Target, an ABC transporter ATP-binding protein from Actinomyces (possibly a single domain of it): MTSVLHLDDVCLHRGSHQILSHVTWSVTEGQHWVLLGPNGAGKTTISRIAAARLFPSSGTVDVLGERMGRVDVTELRPRIGLTSSALAQSVLESETVESVVLSASYGTIGVWREEYDDFDVERARALLGALGVEELADRRWGSLSSGERKRVEIARALMPDPELLILDEPASGLDVAGRELLLAALSEIISAPGSPTMVLVTHHLEEIPVGFTHALALREGMIAGQGPLEEVLTDEVMSTTFGLPLEVTVDRGRYAARGKDLLGVRSGRH

Starting binder, a nanobody (VHH) of 114 residues: QVQLVESGGGLVQVGGSLRLSCVVSGSYANYRTMGWYRQAPGKRREMVADIFLRWLKIYAGSVKGRFTISRDNAKKTSYLQMNNVKPEDTGVYYCRLVGSSDYWGQGTQVTVSS

The two are predicted to dock like this:
Amino acid sequence: MTSVLHLDDVCLHRGSHQILSHVTWSVTEGQHWVLLGPNGAGKTTISRIAAARLFPSSGTVDVLGERMGRVDVTELRPRIGLTSSALAQSVLESETVESVVLSASYGTIGVWREEYDDFDVERARALLGALGVEELADRRWGSLSSGERKRVEIARALMPDPELLILDEPASGLDVAGRELLLAALSEIISAPGSPTMVLVTHHLEEIPVGFTHALALREGMIAGQGPLEEVLTDEVMSTTFGLPLEVTVDRGRYAARGKDLLGVRSGRH
Amino acid sequence: QVQLVESGGGLVQVGGSLRLSCVVSGSYANYRTMGWYRQAPGKRREMVADIFLRWLKIYAGSVKGRFTISRDNAKKTSYLQMNNVKPEDTGVYYCRLVGSSDYWGQGTQVTVSS
């Protein structure tokens, strides 16, 4: 089985504050992982390490078969797709959606239109179509809803043909309709032969698309659980991970969590 | 090294069907795209169909709905099914692989007769 990502005993600290503590995590081809935990658990830090954008303080990291610290990261990063709010904030409101997606091929924001192969335009539009937003290709970035922007960001991340796609809270800020359309699109992409390995970062079980296979649960920079979804997305592991009693349900491959007995500390007073 | 061999070209009547094959030999594992291009006499080579990202199928507008691209990964073979062919489909058809390098086959002639 081909390794996509391997963290071995990874620690990361900022001054005296330890952000990650002894994280060991392996991802192989055919696996699609959700990275779960409360805010501040280290999820974003792990995702940046996996994207070859942050080095650990100690431990080893292999990404797509390359050892971090022994590889030129400029050769590695084009093989990894990463969505981030920093990219969204740097896009000019006047850029067309097509231009935003095309710019991923050169690692820039915006494009010289006459410098692109016509075939790259067809690829960009096909990606927008796969995410249900092809009709927006000629629209300005500034005119999009947040749900539309999220889908365009994913199309942009896919444009360089990554082997690993890291989605950092891709459903954040979406209403139910926007979330469900996004998750359906991700499920369709996952089901295609040759699709990239996906790592999805979220703190909500309801944001896990059908087709994901594994979970890594983080709490305070440490692994609270990892493995197949059904072994990690349990009452016990989720309650430990999030620090309160939770009940986890699953229906047709979709997970949800609710508080368990949070208001039930009082008996009836009758 | 990587080699691409097209086959299946020939004469076909207007409205008929033809299936092209492209067999890839060599140990090149990191292909981003696998596609078909064509060149009519006196014209530039143009895209016909492509499998982008190993899964996303893309077609030129002139062939959409008539041609189908597919891939058999076990046989390292790409197929172009050409249905309802038109005179403007006449040309030399090349398969292409794009990864760290850009590879082309030698081409196979397709001639559509009226």
């Amino acid at each position: 089985m081909t390794s996509v990502l391997h963290l071995d005993d990874v620690c990361l600290h900022r001054g005296s504050h330890q952000i990650l503590s002894h994280v060991t995590w392996s991802v192989t081809e055919g696996q699609h992982w959700v990275l779960l935990g409360p805010n501040g658990a280290g999820k974003t830090t792990i995702s940046r390490i996996a994207a070859a954008r942050l080095f650990p303080s100690s431990g080893t990291v292999d990404v797509l078969g390359e050892r971090m610290g022994r590889v030129d990261v400029t050769e590695l990063r084009p093989r990894i797709g990463l969505t981030s709010s920093a990219l969204a904030q740097s896009v000019l409101e006047s850029e067309t959606v097509e231009s935003v997606v095309l710019s991923a091929s050169y690692g820039t924001i915006g494009v010289w239109r006459e410098e692109y192969d016509d075939f790259d335009v067809e690829r960009a539009r096909a990606l927008l179509g796969a995410l249900g937003v092809e009709e927006l290709a000629d629209r300005r970035w500034g005119s999009l809803s947040s749900g539309e922007r999220k889908r365009v960001e994913i199309a942009r991340a896919l444009m360089p043909d990554p082997e690993l796609l890291i989605l950092d809270e891709p459903a954040s800020g979406l209403d139910v309709a926007g979330r469900e359309l996004l998750l359906a699109a991700l499920s369709e992409i996952i089901s295609a032969p040759g699709s990239p390995t996906m790592v999805l970062v979220t703190h909500h079980l309801e944001e896990i698309p059908v087709g994901f296979t594994h979970a890594l649960a983080l709490r305070e920079g440490m692994i609270a659980g990892q493995g197949p979804l059904e072994e990690v997305l349990t009452d016990e592991v989720m309650s430990t991970t999030f620090g309160l009693p939770l009940e986890v349900t699953v229906d047709r491959g979709r997970y949800a969590a609710r508080g368990k007995d949070l208001l039930g500390v009082r008996s009836g007073r009758h | 090294q990587v080699q691409l061999v097209e086959s299946g070209g020939g004469l076909v009547q207007v409205g008929g069907s033809l299936r092209l094959s492209c067999v890839v030999s060599g140990s090149y594992a990191n292909y981003r795209t696998m596609g078909w291009y064509r060149q009519a006499p006196g014209k530039r080579r143009e895209m016909v169909a492509d499998i982008f990202l190993r899964w996303l199928k893309i077609y030129a507008g002139s062939v959409k709905g008539r041609f189908t691209i597919s891939r058999d990964n076990a046989k390292k073979t790409s197929y172009l099914q050409m249905n309802n062919v038109k005179p403007e489909d006449t040309g030399v058809y090349y398969c292409r692989l794009v990864g760290s390098s850009d590879y082309w086959g030698q081409g196979t002639q397709v001639t559509v007769s009226s």

The site combined helical target residues, including E122, R123, A126, L127, L158, M159 and I189, with loops carrying F119, D161 and the stretch from A192 to P196. The starting nanobody met it mostly through CDR2, with some contact from CDR1 and the framework. Residues are numbered sequentially along each chain, not by an antibody scheme.

All structures and binding outcomes here were computed, not measured. Each mutant was made from the parent sequence, meaning the best design up to that point, and every mutation was in the binder.

## Mutant 1: D50->Q and F52->V

In CDR2, D50 formed a salt bridge with target R123 and rested against F119, while F52 lay against R123, L127 and M159. What the two mutations did to predicted binding was weaken it, and the parent sequence stayed. The mutant could not be placed reliably on the target. Losing either the charge or the broad aromatic ring could have been responsible.

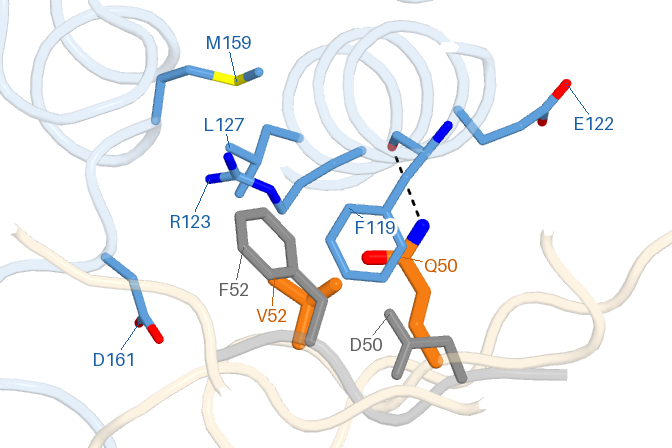
D50->Q and F52->V near target F119, R123, L127 and M159, with old side chains in gray, new ones in orange and target residues in blue. These views use one predicted model apiece and draw its polar contacts as dashes; the text goes by what most predictions agree on, which may be fewer bonds.

## Mutant 2: R32->H and F52->D

R32, in CDR1, hydrogen-bonded to the backbone of target P160 and touched D161, and F52 covered R123, L127 and M159. Set against the parent sequence, this mutant had far inferior predicted binding and was dropped. No dependable complex emerged. Histidine is shorter than arginine and mostly neutral, and aspartate would bring charge to a partly hydrophobic patch, so both were plausible liabilities.

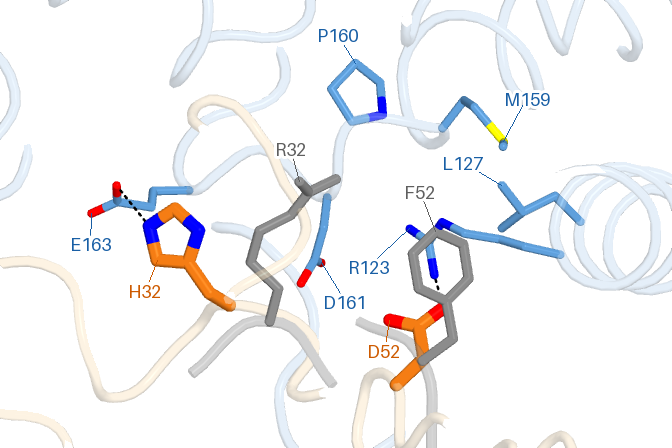
R32->H and F52->D beside target R123, L127, M159, P160 and D161.

## Mutant 3: L53->G and S101->G

L53, in CDR2, sat against target L127, L158 and D161, whereas S101, in CDR3, made no consistent contact. Under these mutations, predicted binding was far better, and the mutant became the parent sequence.

G53 only grazed D161 and G194, and G101 stayed clear of the target. Elsewhere in the binder, W55 gained contact with L127, F52 with D161 and M47 with E122, while R54 lost its salt bridge to D161. Removing the leucine may have let neighbouring aromatic rings settle closer, although this mutant could not separate the effects of the two glycines.

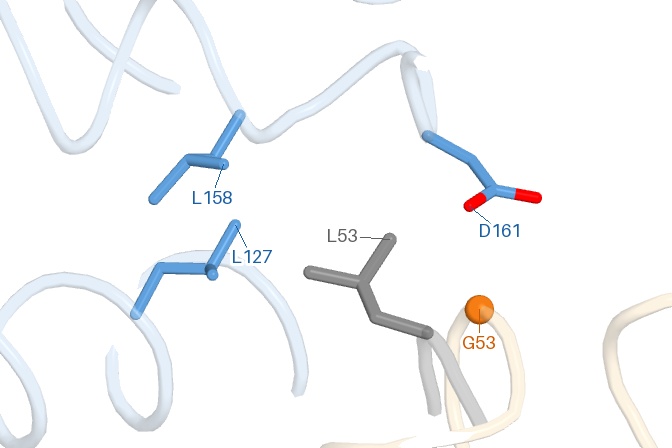
L53->G beside target L127, L158 and D161.

## Mutant 4: W55->S

W55, in CDR2, occupied a largely nonpolar pocket lined by target L127, L158, I189, A192, G194, S195 and P196. With W55->S applied, binding was predicted to be greatly reduced, so tryptophan was kept. The mutant's position on the target was uncertain. A small polar serine presumably could not replace the surface buried by the indole ring.

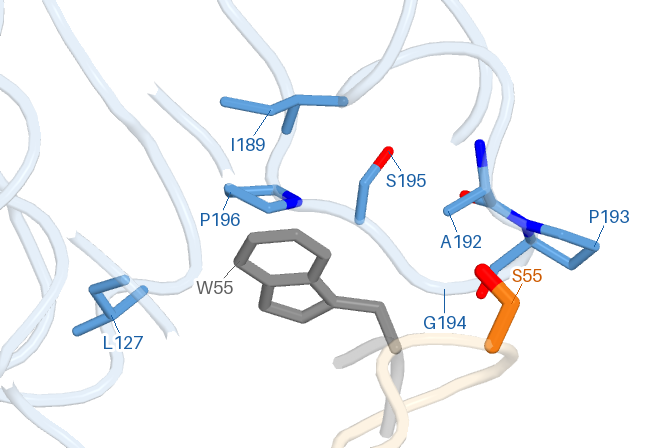
W55->S laid onto the parent's pose, among target L127, I189, A192 and P196.

## Mutant 5: F52->Y and I58->R

F52 now touched target R123, L127 and D161, and I58, also in CDR2, leaned on R123 and A126. The pair was flagged for a large drop in predicted affinity and went no further. It gave no trustworthy binding geometry. The tyrosine hydroxyl may have lacked room, or the new arginine may have been repelled by R123.

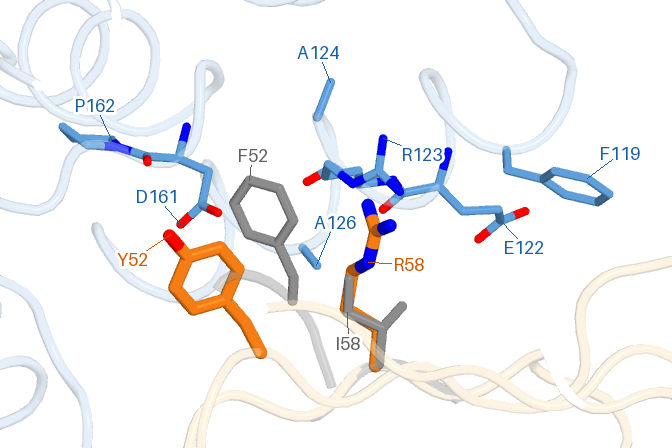
F52->Y and I58->R laid onto the parent's pose, near target E122, R123, A126 and D161.

## Mutant 6: D50->E and F52->D

D50 paired with target R123, beside the F52 ring on R123, L127 and D161. These mutations weakened predicted binding severely, and neither was retained. The binding mode was left unresolved. Glutamate preserved the charge at 50 but lengthened the side chain. Aspartate at 52, shared with mutant 2, was a likely problem because it replaced a hydrophobic ring with an acid near the acidic D161.

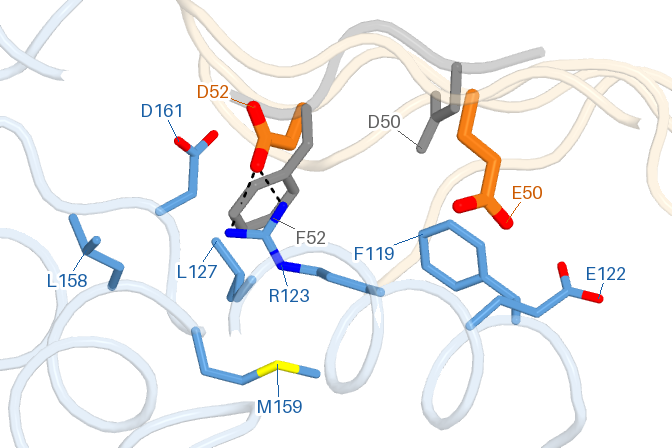
D50->E and F52->D near target F119, R123, L127 and D161.

## Mutant 7: R32->Y

In the current parent sequence, R32 lay against target D161 and formed a salt bridge with it. Compared with that parent, the tyrosine mutant was computed to bind far less well and was discarded. It found no convincing placement. Tyrosine offers bulk and a hydrogen-bonding group but no positive charge, which suggested that the ion pair mattered.

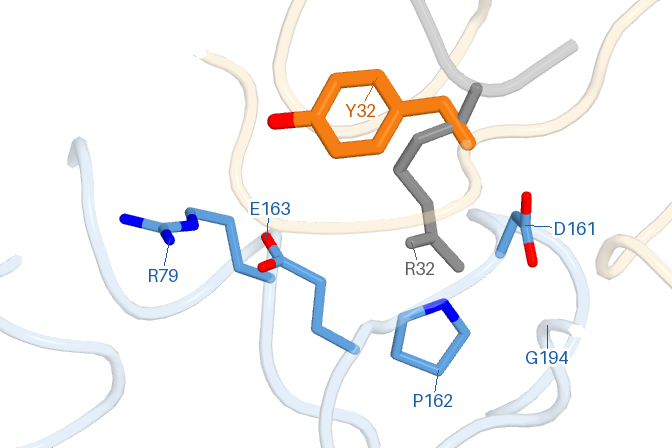
R32->Y near target D161, P162 and E163.

## Mutant 8: R54->Y and R96->Y

R54, in CDR2, just brushed target P193 and G194. R96, in CDR3, formed a salt bridge with D117 but also sat near the positive R123. Under the two tyrosines, predicted binding was worse, and both arginines stayed.

Y54 rested on G194 and Y96 on F119, while binder D102 and W104 reached target I109, and W104 also met W112. The added contacts may not have repaid the lost D117 salt bridge, though the mutation at 54 could also have contributed.

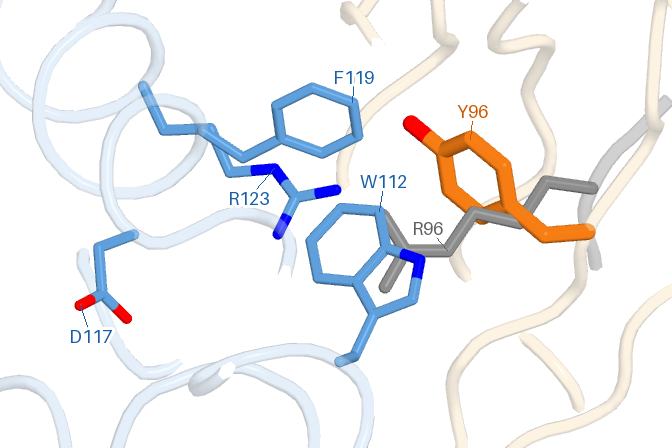
R96->Y near target W112, D117, F119 and R123.

## Mutant 9: R32->N

This mutation again replaced the CDR1 arginine paired with target D161. With asparagine in place, binding was expected to be much reduced, and the parent sequence stood.

N32 had no lasting contact, and the nanobody moved. Binder V98 met F119, but M47 lost F119 and E122, and I58 lost R123. Together with the tyrosine result, this suggested that a long, positive side chain at 32 helped hold the binder's orientation.

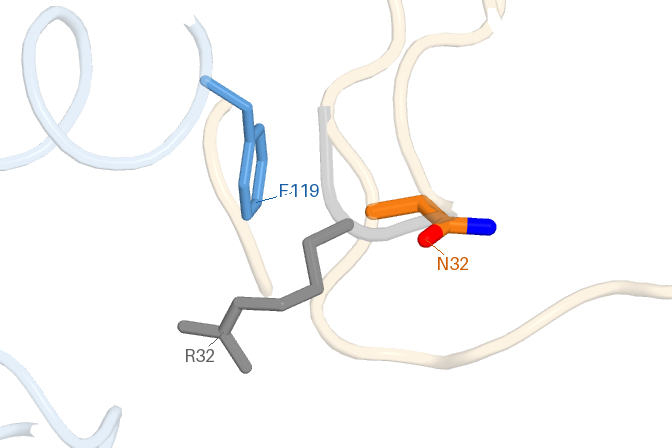
R32->N with the parent binder laid onto the mutant's pose, and target F119 drawn.

## Mutant 10: D50->Q and L56->A

D50 supplied the salt bridge to target R123, and L56, in CDR2, covered A126 and L127. Predicted affinity fell sharply, so the mutant was set aside. No reliable complex was obtained. The pair removed both a charge and hydrophobic bulk facing the same helix, and their shares of the loss could not be separated.

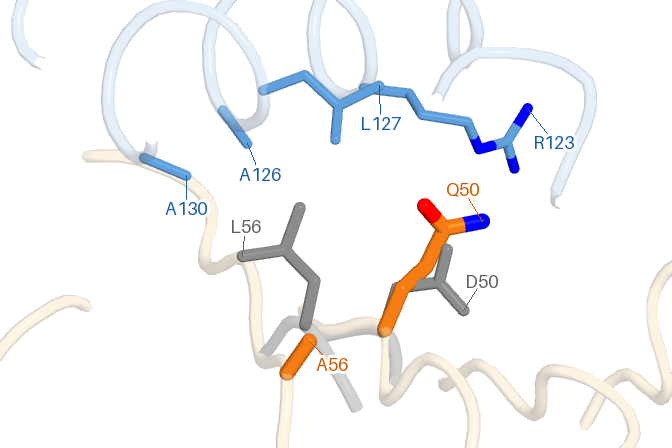
D50->Q and L56->A laid onto the parent's pose, beside target R123, A126, L127 and A130.

## Mutant 11: D50->A

Here the aspartate paired with target R123 was changed alone. The effect of D50->A on modelled binding was to weaken it, and D50 was kept.

A50 touched F119 in a repositioned complex. Binder T33 and F52 also met F119, and F52 reached E122, but R32 lost D161 and M47 lost F119. The R123 salt bridge therefore seemed to help align the rest of the interface.

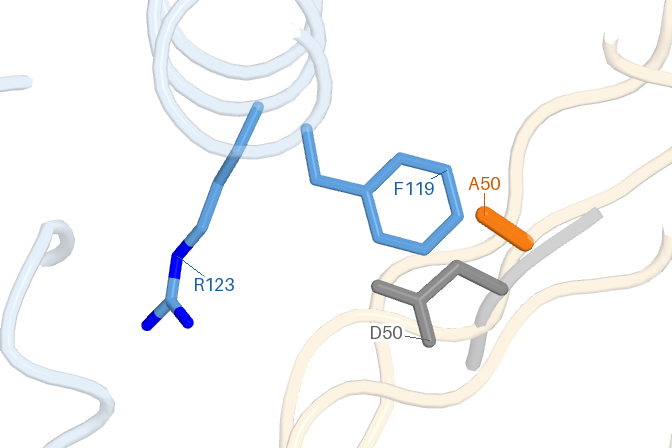
D50->A beside target F119 and R123.

## Mutant 12: D50->K and I58->V

D50 was paired with target R123, and I58 lay against R123 and A126. Judged against the parent sequence, this mutant had inferior predicted binding and was not carried forward.

K50 formed a salt bridge with E122 instead, and V58 only skimmed A126. As the binder shifted, F52 met E122 and A126 and R54 made a backbone hydrogen bond to D161, but R32 lost D161 and framework Y37 lost F119. The new ion pair apparently did not offset the disrupted arrangement, to which the shorter valine may have contributed.

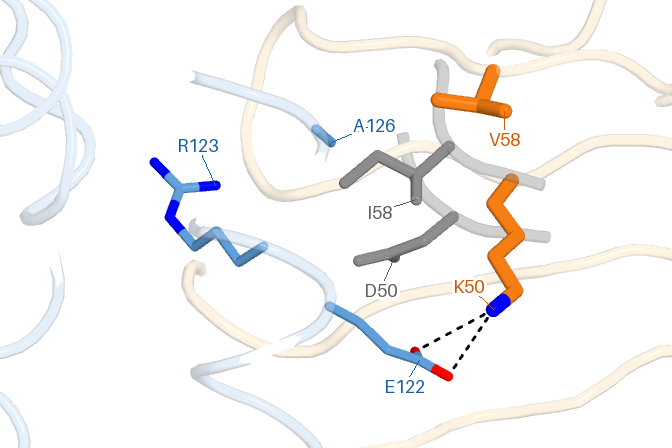
D50->K and I58->V near target E122, R123 and A126.

## Mutant 13: G53->Q

G53 made only glancing contact with target D161 and G194. Under G53->Q, predicted binding was far worse, and glycine remained. The mutant could not be positioned with confidence. A side chain here may have crowded the interface, or the loop may have needed the backbone freedom of glycine.

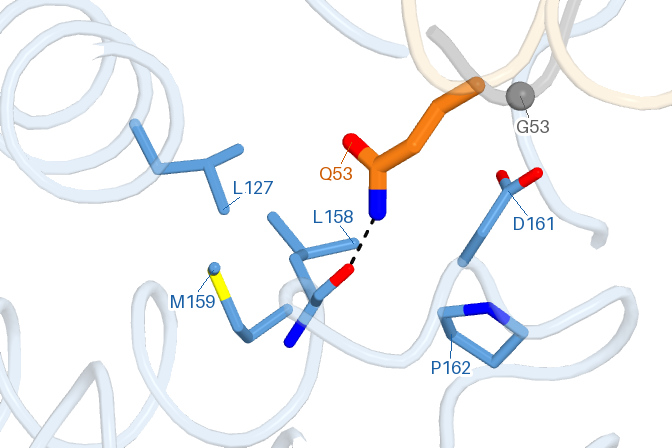
G53->Q near target L127, L158, M159 and D161.

## Mutant 14: N30->S

N30, in CDR1, had no persistent contact with the target. With N30->S applied, computed binding was greatly reduced, and the mutation was rejected. S30 made no regular contact either, so the contacts did not explain the loss. An effect on the shape of CDR1 was one untested possibility.

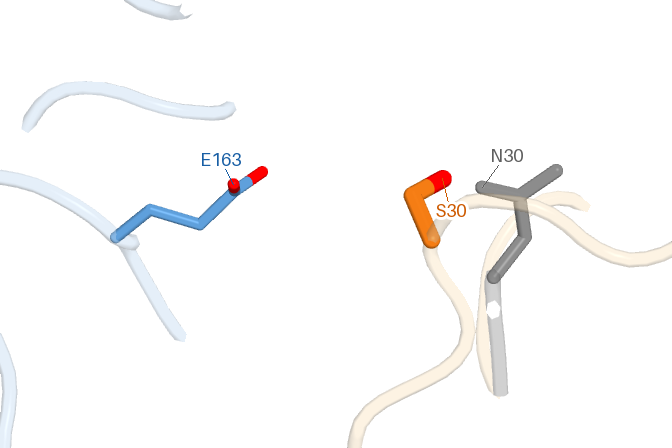
N30->S with target E163 drawn.

## Mutant 15: T33->S and L56->Y

T33, in CDR1, lightly touched target R123, while L56 sat on A126 and L127. This pair registered a steep decline in predicted affinity, leaving the parent sequence unchanged. Its binding geometry was uncertain. Tyrosine may have been too large for the leucine's place against the helix, but the loss of threonine's methyl group could not be excluded.

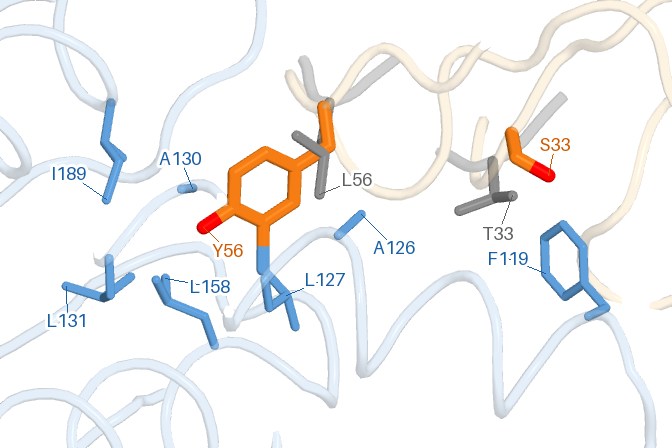
T33->S and L56->Y laid onto the parent's pose, near target F119, A126, L127 and A130.

## Mutant 16: M34->I and G53->L

M34, in CDR1, did not consistently touch the target, and G53 grazed D161 and G194. Together the mutations weakened predicted binding greatly, and neither was adopted.

I34 stayed out of the interface, while L53 regained its original contacts with L127, L158 and D161. The binder shifted: R32 paired with E163, R54 met G194 and I58 met E122, but W55 lost L127 and L158, and M47 lost E122. Consistent with mutant 3, leucine appeared to compete with W55 for the same surface, although M34->I might also have mattered.

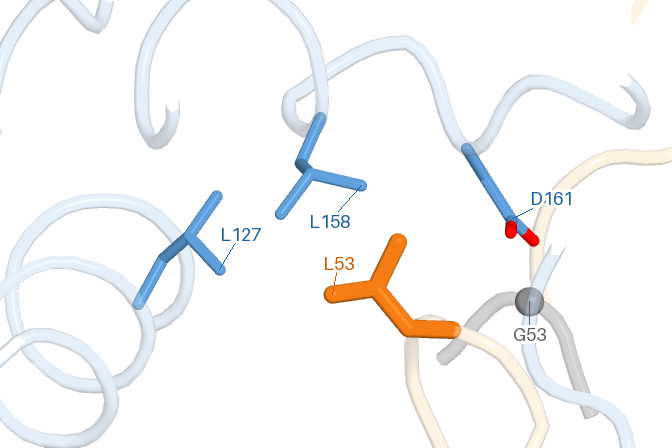
G53->L beside target L127, L158 and D161.

## Mutant 17: V98->I

V98, in CDR3, made no sustained contact with the target. Set against the parent sequence, the isoleucine mutant had superior predicted binding and replaced it.

I98 lightly touched target R113, D117 and R123, and binder Y37 gained a hydrogen bond to R123. The extra carbon may have filled space at the edge of the site and helped position R123 for that bond.

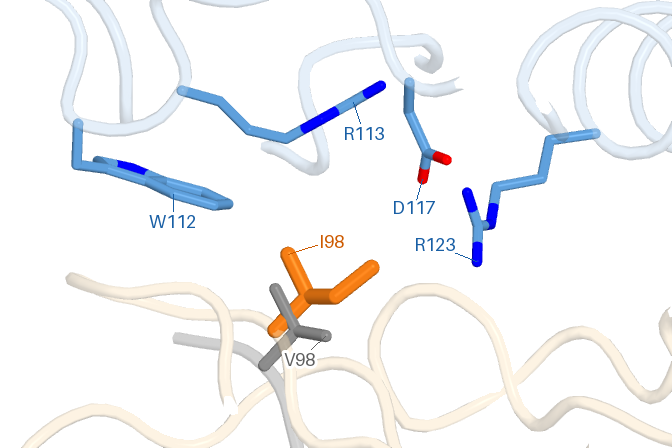
V98->I near target W112, R113, D117 and R123.

## The resulting design

The best design overall carried L53->G, V98->I and S101->G. It had a confidently modelled interface and was predicted to bind far better than the starting nanobody.

Final sequence: QVQLVESGGGLVQVGGSLRLSCVVSGSYANYRTMGWYRQAPGKRREMVADIFGRWLKIYAGSVKGRFTISRDNAKKTSYLQMNNVKPEDTGVYYCRLIGSGDYWGQGTQVTVSS

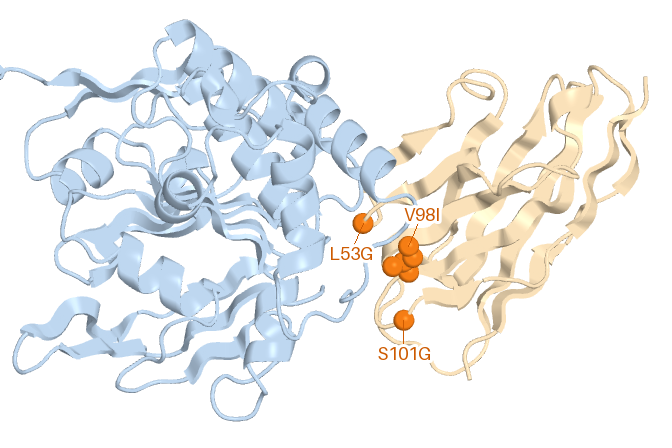
The whole final complex, with the target in pale blue, the binder in pale orange and the side chains that differ from the start as orange spheres.

## What the predictions favored

The predictions favored a hydrophobic CDR2 centre held between charge pairs. Binder W55 supplied a large aromatic ring for the pocket around target L127, L158, I189 and P196, and glycine at 53 appeared to leave it room. Arginine at 32 paired with target D161, and aspartate at 50 with R123. At the edge, isoleucine was preferred to valine at 98, with Y37 hydrogen-bonding to R123 and both Y37 and M47 resting on F119.

Binder F52, L56 and I58 provided nonpolar cover for the helix bearing R123, A126 and L127, and R96 paired with D117. These looked worth keeping, though they were only mutated in pairs. The contribution of G101 was never isolated.

The predictions argued against shrinking W55, adding a bulky side chain at 53, or removing the charges at 32 and 50, even when new contacts appeared in exchange. They also favored keeping N30, despite its lack of steady contact with the target.